The target is a DUF4747 family protein from Vibrio parahaemolyticus.

Target sequence: MNISRELSMKKLVHSALNIVTHPHSPENYLKLFSAAQKLEIPVRVRGEQYGSIIHVSKLDKDQKLSPILGEIVKYTNIDKHSDWYDLVSKDVASEEDQLKIKQLPDHLKPNMARFSFIFFPDTHLMVFETYCDSKTLSINYAQKIVHDTLNNPLLLDTKSYQSECLSMFVYFTI

Starting minibinder sequence: SDKKIYAVVSLFSLAYKKDPSIGAGEKFISVFSHLYPDISEEELKEVAKLFDEGKPEEAAELFRELLEKYGVEF

Co-folded model of the target and the binder:
């Protein structure tokens, strides 16, 4: 029955984070988010789940404080270098099979999910999807990905580039 | 694309719901009237009104229709 099945489907759920840097400069958020995505440093969320910020852009490049679009990606890291168990032989996988596993390029990760966000630099509010394509992104995991990404010491190199920009987050769920 | 349109409109709608003081409707109008000056502000206001009323799917469809009307690829 159409009504029963549609009532059982989950609504898209969104949530929000309040992101404040110290010193605070609304004009610097795009530079910060753009630098973060270029570093490609994944944040470990839980177990073998990792996340990153990608595809950052201004909605309107000509507006000084335009909202910023981007995505939070989540994926699983596979350990190709430890012993693999073979369900058929009930033993460690053969050397031949383990070599095939190691040939998978390290930059490819399974179980990808992407969650869109928009960030408002003048009010420092990020809103984002928490459910997309049957995958979830809890507010705690989104916060960890954003916080650890934007506070990476390589982004905050005070000796070569950004002595005036310190990243600090204030949690906030509405 | 349609997916981008729906994502952008729904995220503006959520911003209003989470904190009305942001002025998410005003920001929507400001951004898109600047990007696409041929689209009337009154038509953009109707889109913003719909997502402020908690109807983001209707707002996204109206916005899609506006972009088509003015020949805009978003």
């Amino acid at each position: 029955m159409n009504i029963s099945r549609e009532l059982s489907m989950k609504k898209l759920v969104h949530s929000a984070l309040n992101i404040v840097t110290h010193p605070h400069s609304p004009e610097n958020y795009l530079k910060l988010f753009s630098a973060a995505q270029k570093l490609e440093i994944p944040v470990r969320v839980r177990g073998e789940q990792y996340g990153s910020i990608i595809h950052v852009s201004k909605l309107d490049k000509d507006q000084k404080l335009s909202p910023i679009l981007g995505e939070i990606v989540k994926y699983t890291n596979i350990d190709k270098h430890s012993d693999w168990y073979d369900l058929v032989s009930k033993d460690v996988a053969s050397e031949e099979d383990q070599l095939k596993i190691k040939q998978l390029p390290d930059h490819l990760k399974p179980n990808m999910a992407r969650f869109s966000f928009i960030f408002f630099p003048d009010t420092h509010l990020m809103v984002f999807e928490t459910y997309c394509d049957s995958k979830t992104l809890s507010i705690n995991y989104a916060q960890k990905i954003v916080h650890d990404t934007l506070n990476n010491p390589l982004l905050l190199d005070t000796k070569s580039y950004q002595s005036e920009c310190l990243s600090m987050f204030v949690y906030f769920t509405i | 694309s349609d997916k981008k349109i729906y994502a952008v409109v729904s995220l503006f709608s959520l911003a209003y719901k989470k904190d009305p003081s942001i002025g998410a409707g005003e920001k929507f109008i400001s951004v898109f009237s600047h990007l696409y000056p041929d689209i009337s502000e009154e038509e953009l206001k109707e889109v913003a009104k719909l997502f402020d009323e908690g109807k983001p799917e209707e707002a996204a469809e109206l916005f899609r229709e506006l972009l088509e009307k003015y020949g805009v690829e978003f």

Every structure here is computed, and every effect on binding reflects how a structure prediction model judges the interface, with nothing measured in the lab.

## Step 1: Lysine 27 to leucine

The first replacement turns the binder's lysine 27 to leucine. From its place in helix 2, Lys27 lies against the target's Phe120 and forms a salt bridge with the target's Asp122.

Predicted affinity is far lower, so the starting design remains the incumbent, the best design so far. The variant has no reliable bound pose from which to read contacts. A likely reason is that lysine does two jobs: its carbon chain covers the aromatic ring while its charged tip pairs with the aspartate. Leucine could do only the first.

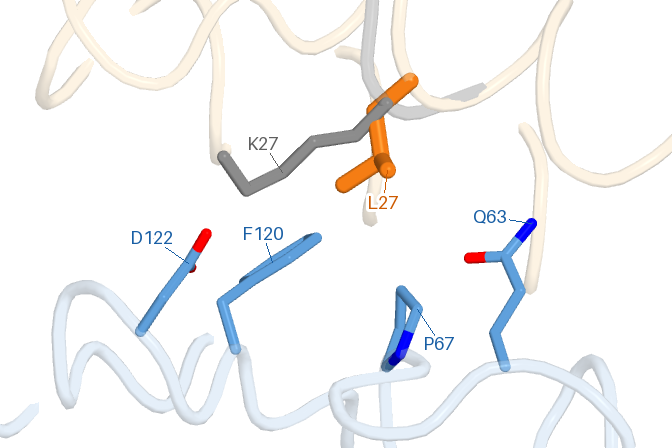
Lysine 27 to leucine, with the old side chain in gray, the new one in orange, and the target's Gln63, Pro67, Phe120 and Asp122 in blue. Each close-up shows one of several predicted models, with close polar atoms joined by dashes; the text counts only contacts that most of the models share.

## Step 2: Isoleucine 22 to valine

In the loop between the binder's first two helices, Ile22 touches the target's Phe120, Thr123 and Leu125. Changing isoleucine 22 to valine trims one carbon from a branched, hydrophobic side chain.

The result is a far higher predicted affinity, and the Val22 design becomes the incumbent. Valine meets the same three target residues, so the contacts alone do not explain the gain. Perhaps the smaller side chain lets the loop settle more comfortably on this patch.

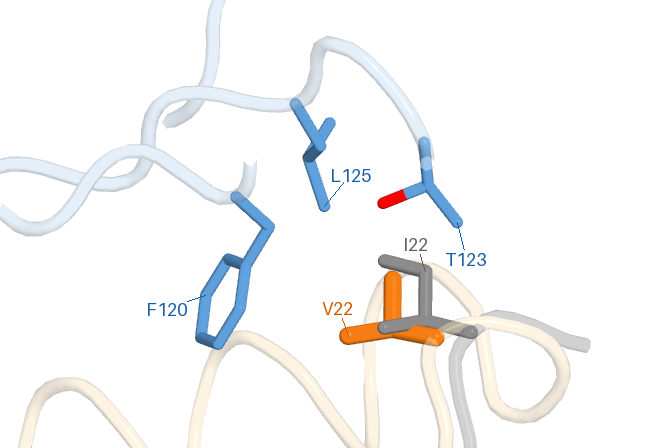
Isoleucine 22 to valine, beside the target's Phe120, Thr123 and Leu125.

## Step 3: Phenylalanine 74 to isoleucine

The binder's last residue, Phe74, rests on the target's Leu59. This step changes phenylalanine 74 to isoleucine, exchanging a flat ring for a branched aliphatic group.

Predicted affinity falls a long way, and Phe74 stays. The variant cannot be placed on the target with confidence. Hydrophobicity alone seems insufficient here, and isoleucine's branching close to the backbone may fit poorly where the ring sits.

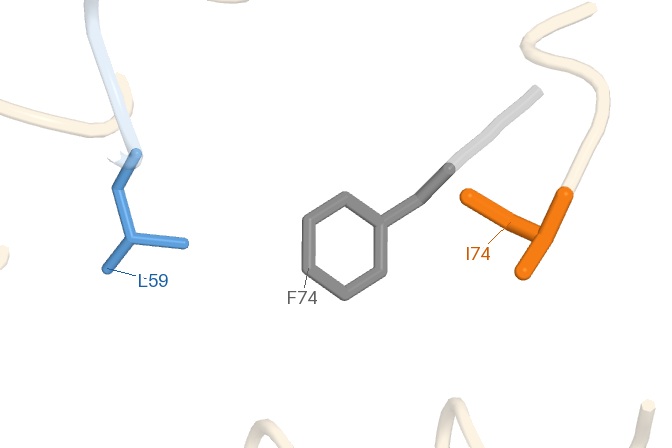
Phenylalanine 74 to isoleucine near the target's Leu59, with the variant laid onto the earlier design's pose.

## Step 4: Leucine 11 to methionine

Next comes leucine 11 to methionine, in helix 1. The binder's Leu11 nestles among the target's strand residues His14, Ser116, Phe117, Ile118, Val127 and Phe128.

The incumbent holds, as the variant's predicted affinity is much lower. Met11 keeps four of those partners but loses His14 and Phe128. Elsewhere, the binder's Ala15 leaves the target's Val127, while the binder's Ser10 and Phe32 pick up the target's Leu12 and Leu59, respectively. Leucine's compact fork probably fills this site better than a slender, flexible methionine, and the new contacts do not appear to compensate.

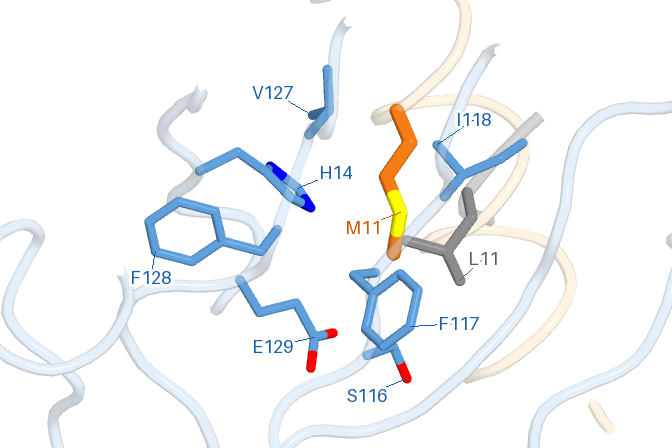
Leucine 11 to methionine, among the target's His14, Ser116, Phe117, Ile118, Val127, Phe128 and Glu129.

## Step 5: Valine 22 to glutamine

Back in the binder's loop, Val22 contacts the target's Phe120, Thr123 and Leu125. Switching valine 22 to glutamine puts a longer side chain with a polar amide there.

This variant is far lower in predicted affinity and has no dependable pose, so valine is kept. The amide would probably give up water without finding good hydrogen bonds on a largely nonpolar patch. Together with the isoleucine result, this suggests a preference for something both small and hydrophobic.

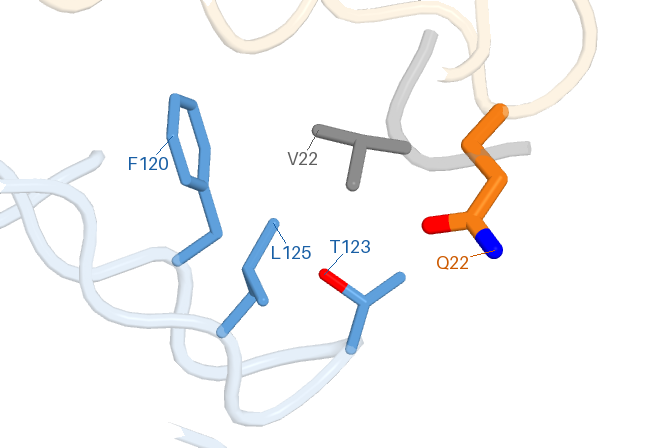
Valine 22 to glutamine, overlaid on the earlier design's pose with the target's Phe120, Thr123 and Leu125.

## Step 6: Phenylalanine 12 to lysine

On helix 1, the binder's Phe12 presses against the target's Leu59, Ile118 and Phe120. The replacement is phenylalanine 12 to lysine.

Predicted affinity drops sharply, leaving the incumbent in place. No trustworthy complex emerges, but the chemistry offers a plausible reason. All three of the ring's partners are hydrophobic, and lysine takes away a broad nonpolar surface while bringing a charge that is costly to bury.

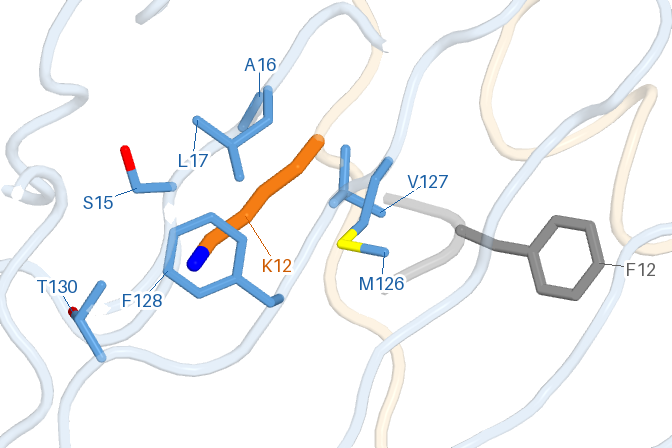
Phenylalanine 12 to lysine, shown with target residues including Ser15, Ala16, Leu17, Val127 and Phe128.

## Step 7: Lysine 18 to methionine

Near the end of helix 1, the binder's Lys18 leans on the target's Ala16. Changing lysine 18 to methionine removes the charge while keeping a long, flexible chain.

Predicted affinity is higher, and Met18 joins Val22 in the incumbent. The methionine still touches Ala16 and also reaches Thr173 and Ile174 at the end of the target chain. An uncharged tip can probably tuck against these residues more easily than an ammonium group, which prefers to stay in water.

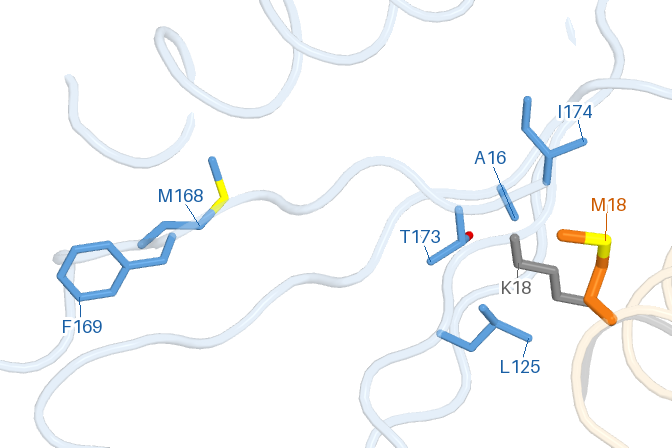
Lysine 18 to methionine, with target residues including Ala16, Thr173 and Ile174.

## Step 8: Leucine 14 to alanine

One helical turn back, the incumbent's Leu14 sits against the target's Ser15 and Val127. This step takes leucine 14 to alanine, leaving only a methyl group.

The smaller residue gives a higher predicted affinity and is carried forward with Val22 and Met18. Ala14 touches the target's His14, and the binder's Met18 gains contacts with Ser15 and Val127, the leucine's former partners. Two other contacts lapse, from binder Ala15 to target Val127 and from binder Val22 to target Thr123. Alanine may be making room for the methionine, in which case its benefit could depend on having Met18 nearby.

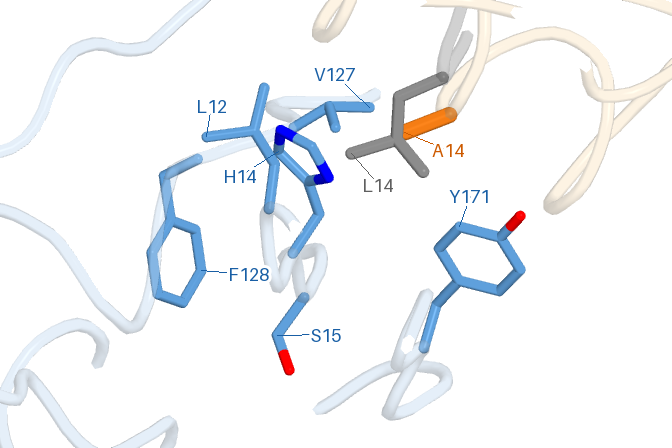
Leucine 14 to alanine, with target residues including His14, Ser15, Val127 and Tyr171.

## Step 9: Alanine 7 to threonine

The binder's Ala7, in helix 1, only grazes the target's Ser116 and Glu129. Going from alanine 7 to threonine adds a hydroxyl and a methyl group near these polar residues.

Predicted affinity is about the same, and the incumbent keeps alanine. Thr7 makes equally faint contact with the same pair, which suggests that its extra atoms find little to engage.

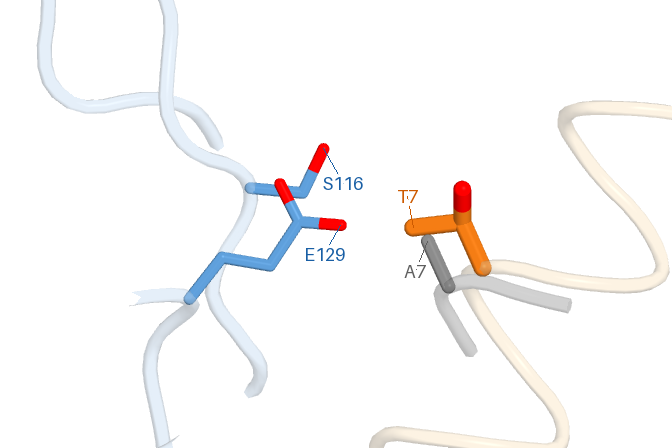
Alanine 7 to threonine, near the target's Ser116 and Glu129.

## Step 10: Methionine 18 to phenylalanine

The binder's Met18 now lies against the target's His14, Ser15, Val127 and Tyr171. Here the replacement is methionine 18 to phenylalanine, a rigid ring in place of a flexible chain.

There is little change in predicted affinity, so Met18 remains. Phe18 retains the target's His14, Ser15 and Val127, loses Tyr171, and adds Ala16 and Phe172. The binder's Val22 also regains the target's Thr123. The site seems to accept either large hydrophobic residue, with one set of contacts about as useful as the other.

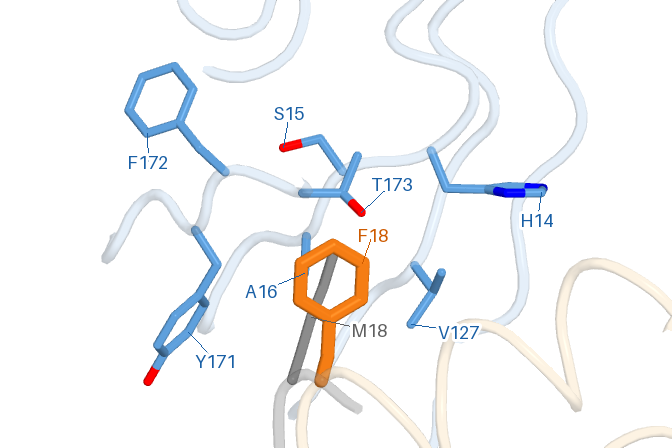
Methionine 18 to phenylalanine, with target residues including His14, Ser15, Ala16, Val127, Tyr171 and Phe172.

## Step 11: Lysine 17 to phenylalanine

Next door in helix 1, the binder's Lys17 rests against the target's Tyr171. This step changes lysine 17 to phenylalanine.

The variant comes out roughly level in predicted affinity and is not adopted. Phe17 has no lasting contact with the target, although the binder's Val22 again picks up the target's Thr123. Placing one aromatic ring near another does not ensure that they stack, and the lysine's contact with Tyr171 probably contributes little.

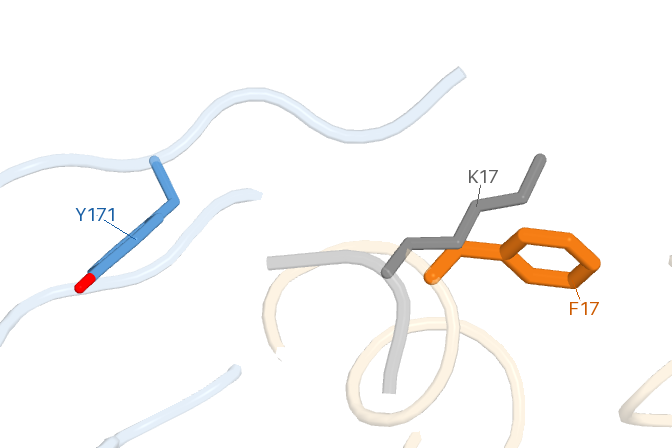
Lysine 17 to phenylalanine, shown with the target's Tyr171.

## Step 12: Phenylalanine 74 to histidine

At the binder's tail, Phe74 still touches the target's Leu59. Changing phenylalanine 74 to histidine gives it a smaller, more polar ring.

Predicted affinity hardly moves, and the incumbent stands. His74 makes no consistent target contact, so touching Leu59 from here appears dispensable. The large drop with isoleucine may therefore reflect its shape, with flat rings being easier to accommodate. That comparison is tentative, because isoleucine was tested before Met18 and Ala14 were present.

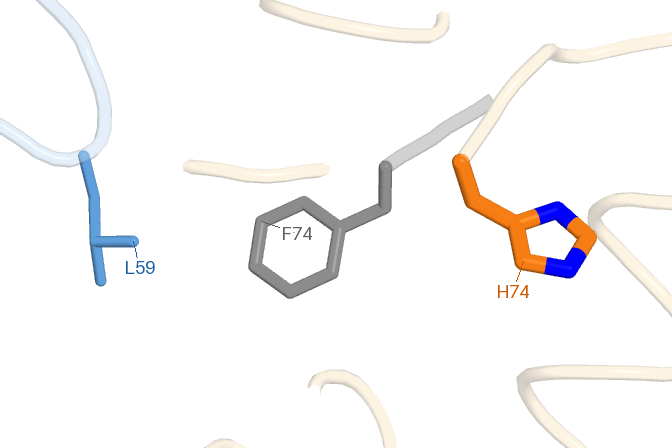
Phenylalanine 74 to histidine, shown with the target's Leu59.

## Step 13: Serine 30 to arginine

In helix 2, the binder's Ser30 forms hydrogen bonds with the target's Gln63, including through the backbone. The replacement, serine 30 to arginine, adds length and a positive charge.

With predicted affinity essentially unchanged, serine stays. Arg30 preserves the hydrogen bonding and also lies along Gln63. A backbone bond can survive a change of side chain, and the added contact may be too exposed to repay the cost of holding an arginine still.

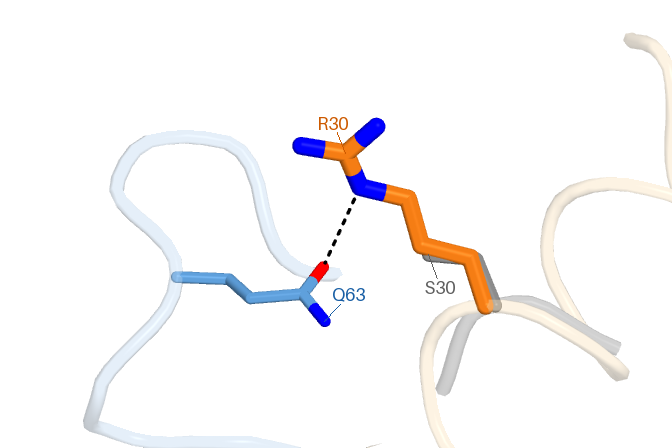
Serine 30 to arginine, beside the target's Gln63.

## Step 14: Leucine 35 to tryptophan

Farther along helix 2, the binder's Leu35 meets Asp60 in a target loop. This step changes leucine 35 to tryptophan, the bulkiest side chain available.

Predicted affinity is lower, and leucine is retained. Trp35 touches Asp60 without finding another partner. The binder's Val22 regains the target's Thr123, while its Phe74 loses the target's Leu59. Since the histidine variant gave up that last contact at no clear cost, the likelier explanation is that the large ring fits awkwardly beside the target loop.

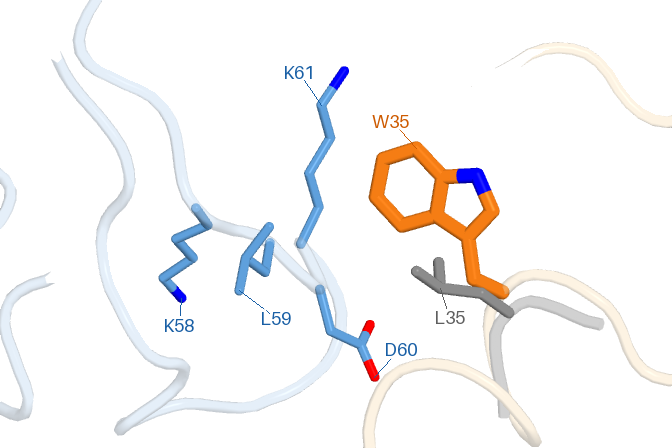
Leucine 35 to tryptophan, alongside the target's Lys58, Leu59, Asp60 and Lys61.

## Step 15: Lysine 4 to arginine

Near the start of helix 1, the binder's Lys4 just brushes the target's Leu69. Changing lysine 4 to arginine keeps the positive charge but spreads it over a broader tip.

The two designs have much the same predicted affinity, so the incumbent is unchanged. Arg4 also only skims Leu69, as might be expected of a position at the rim of the interface.

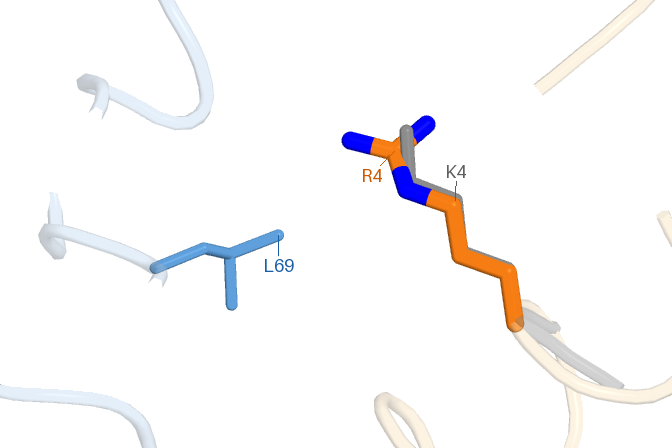
Lysine 4 to arginine, near the target's Leu69.

## What this target wants from a binder

The best design in the series carries three replacements: isoleucine 22 to valine, lysine 18 to methionine and leucine 14 to alanine. Its predicted affinity is far higher than the starting design's, and its interface is modelled with confidence.

Final sequence: SDKKIYAVVSLFSAAYKMDPSVGAGEKFISVFSHLYPDISEEELKEVAKLFDEGKPEEAAELFRELLEKYGVEF

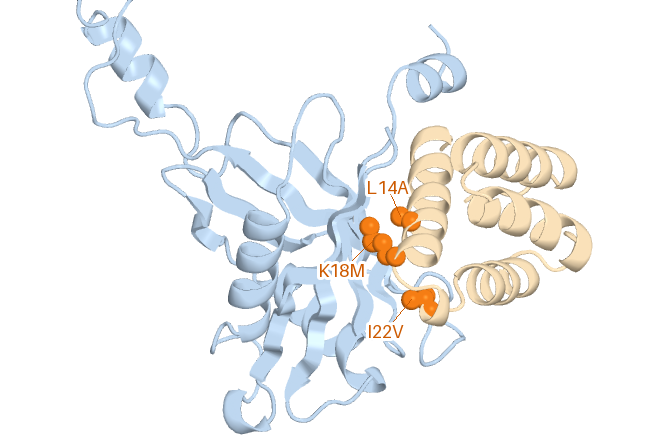
The whole final complex, with the target in pale blue, the binder in pale orange, and the changed side chains Ala14, Met18 and Val22 as orange spheres.

The predictions favor a closely fitted hydrophobic face on helix 1, laid across the target's strands. That means a branched leucine at binder position 11 against the target's Ile118, Val127 and Phe128, and a phenylalanine at 12 against its Leu59, Ile118 and Phe120. They also favor methionine or phenylalanine at binder position 18, with a small alanine beside it at 14, and a compact valine at 22 on the target's Phe120 and Leu125.

Helix 2 supplies polar contacts. The predictions favor keeping the binder's Lys27, which bridges to the target's Asp122, while either serine or arginine at position 30 can bond to the target's Gln63. Other modelled contacts were never tested by replacement, including binder Lys3 with target Asp133, and binder Val31 and His34 with the target loop around Asp60.

The binder replacements to avoid, on these predictions, are those that put lysine at 12 or glutamine at 22 against nonpolar surfaces, or remove the charge at 27. Shape seems to matter too, since methionine at 11, tryptophan at 35 and isoleucine at 74 all lower predicted affinity despite being hydrophobic. Positions 4, 7 and 17 look more forgiving, with little predicted gain or loss from the replacements tried.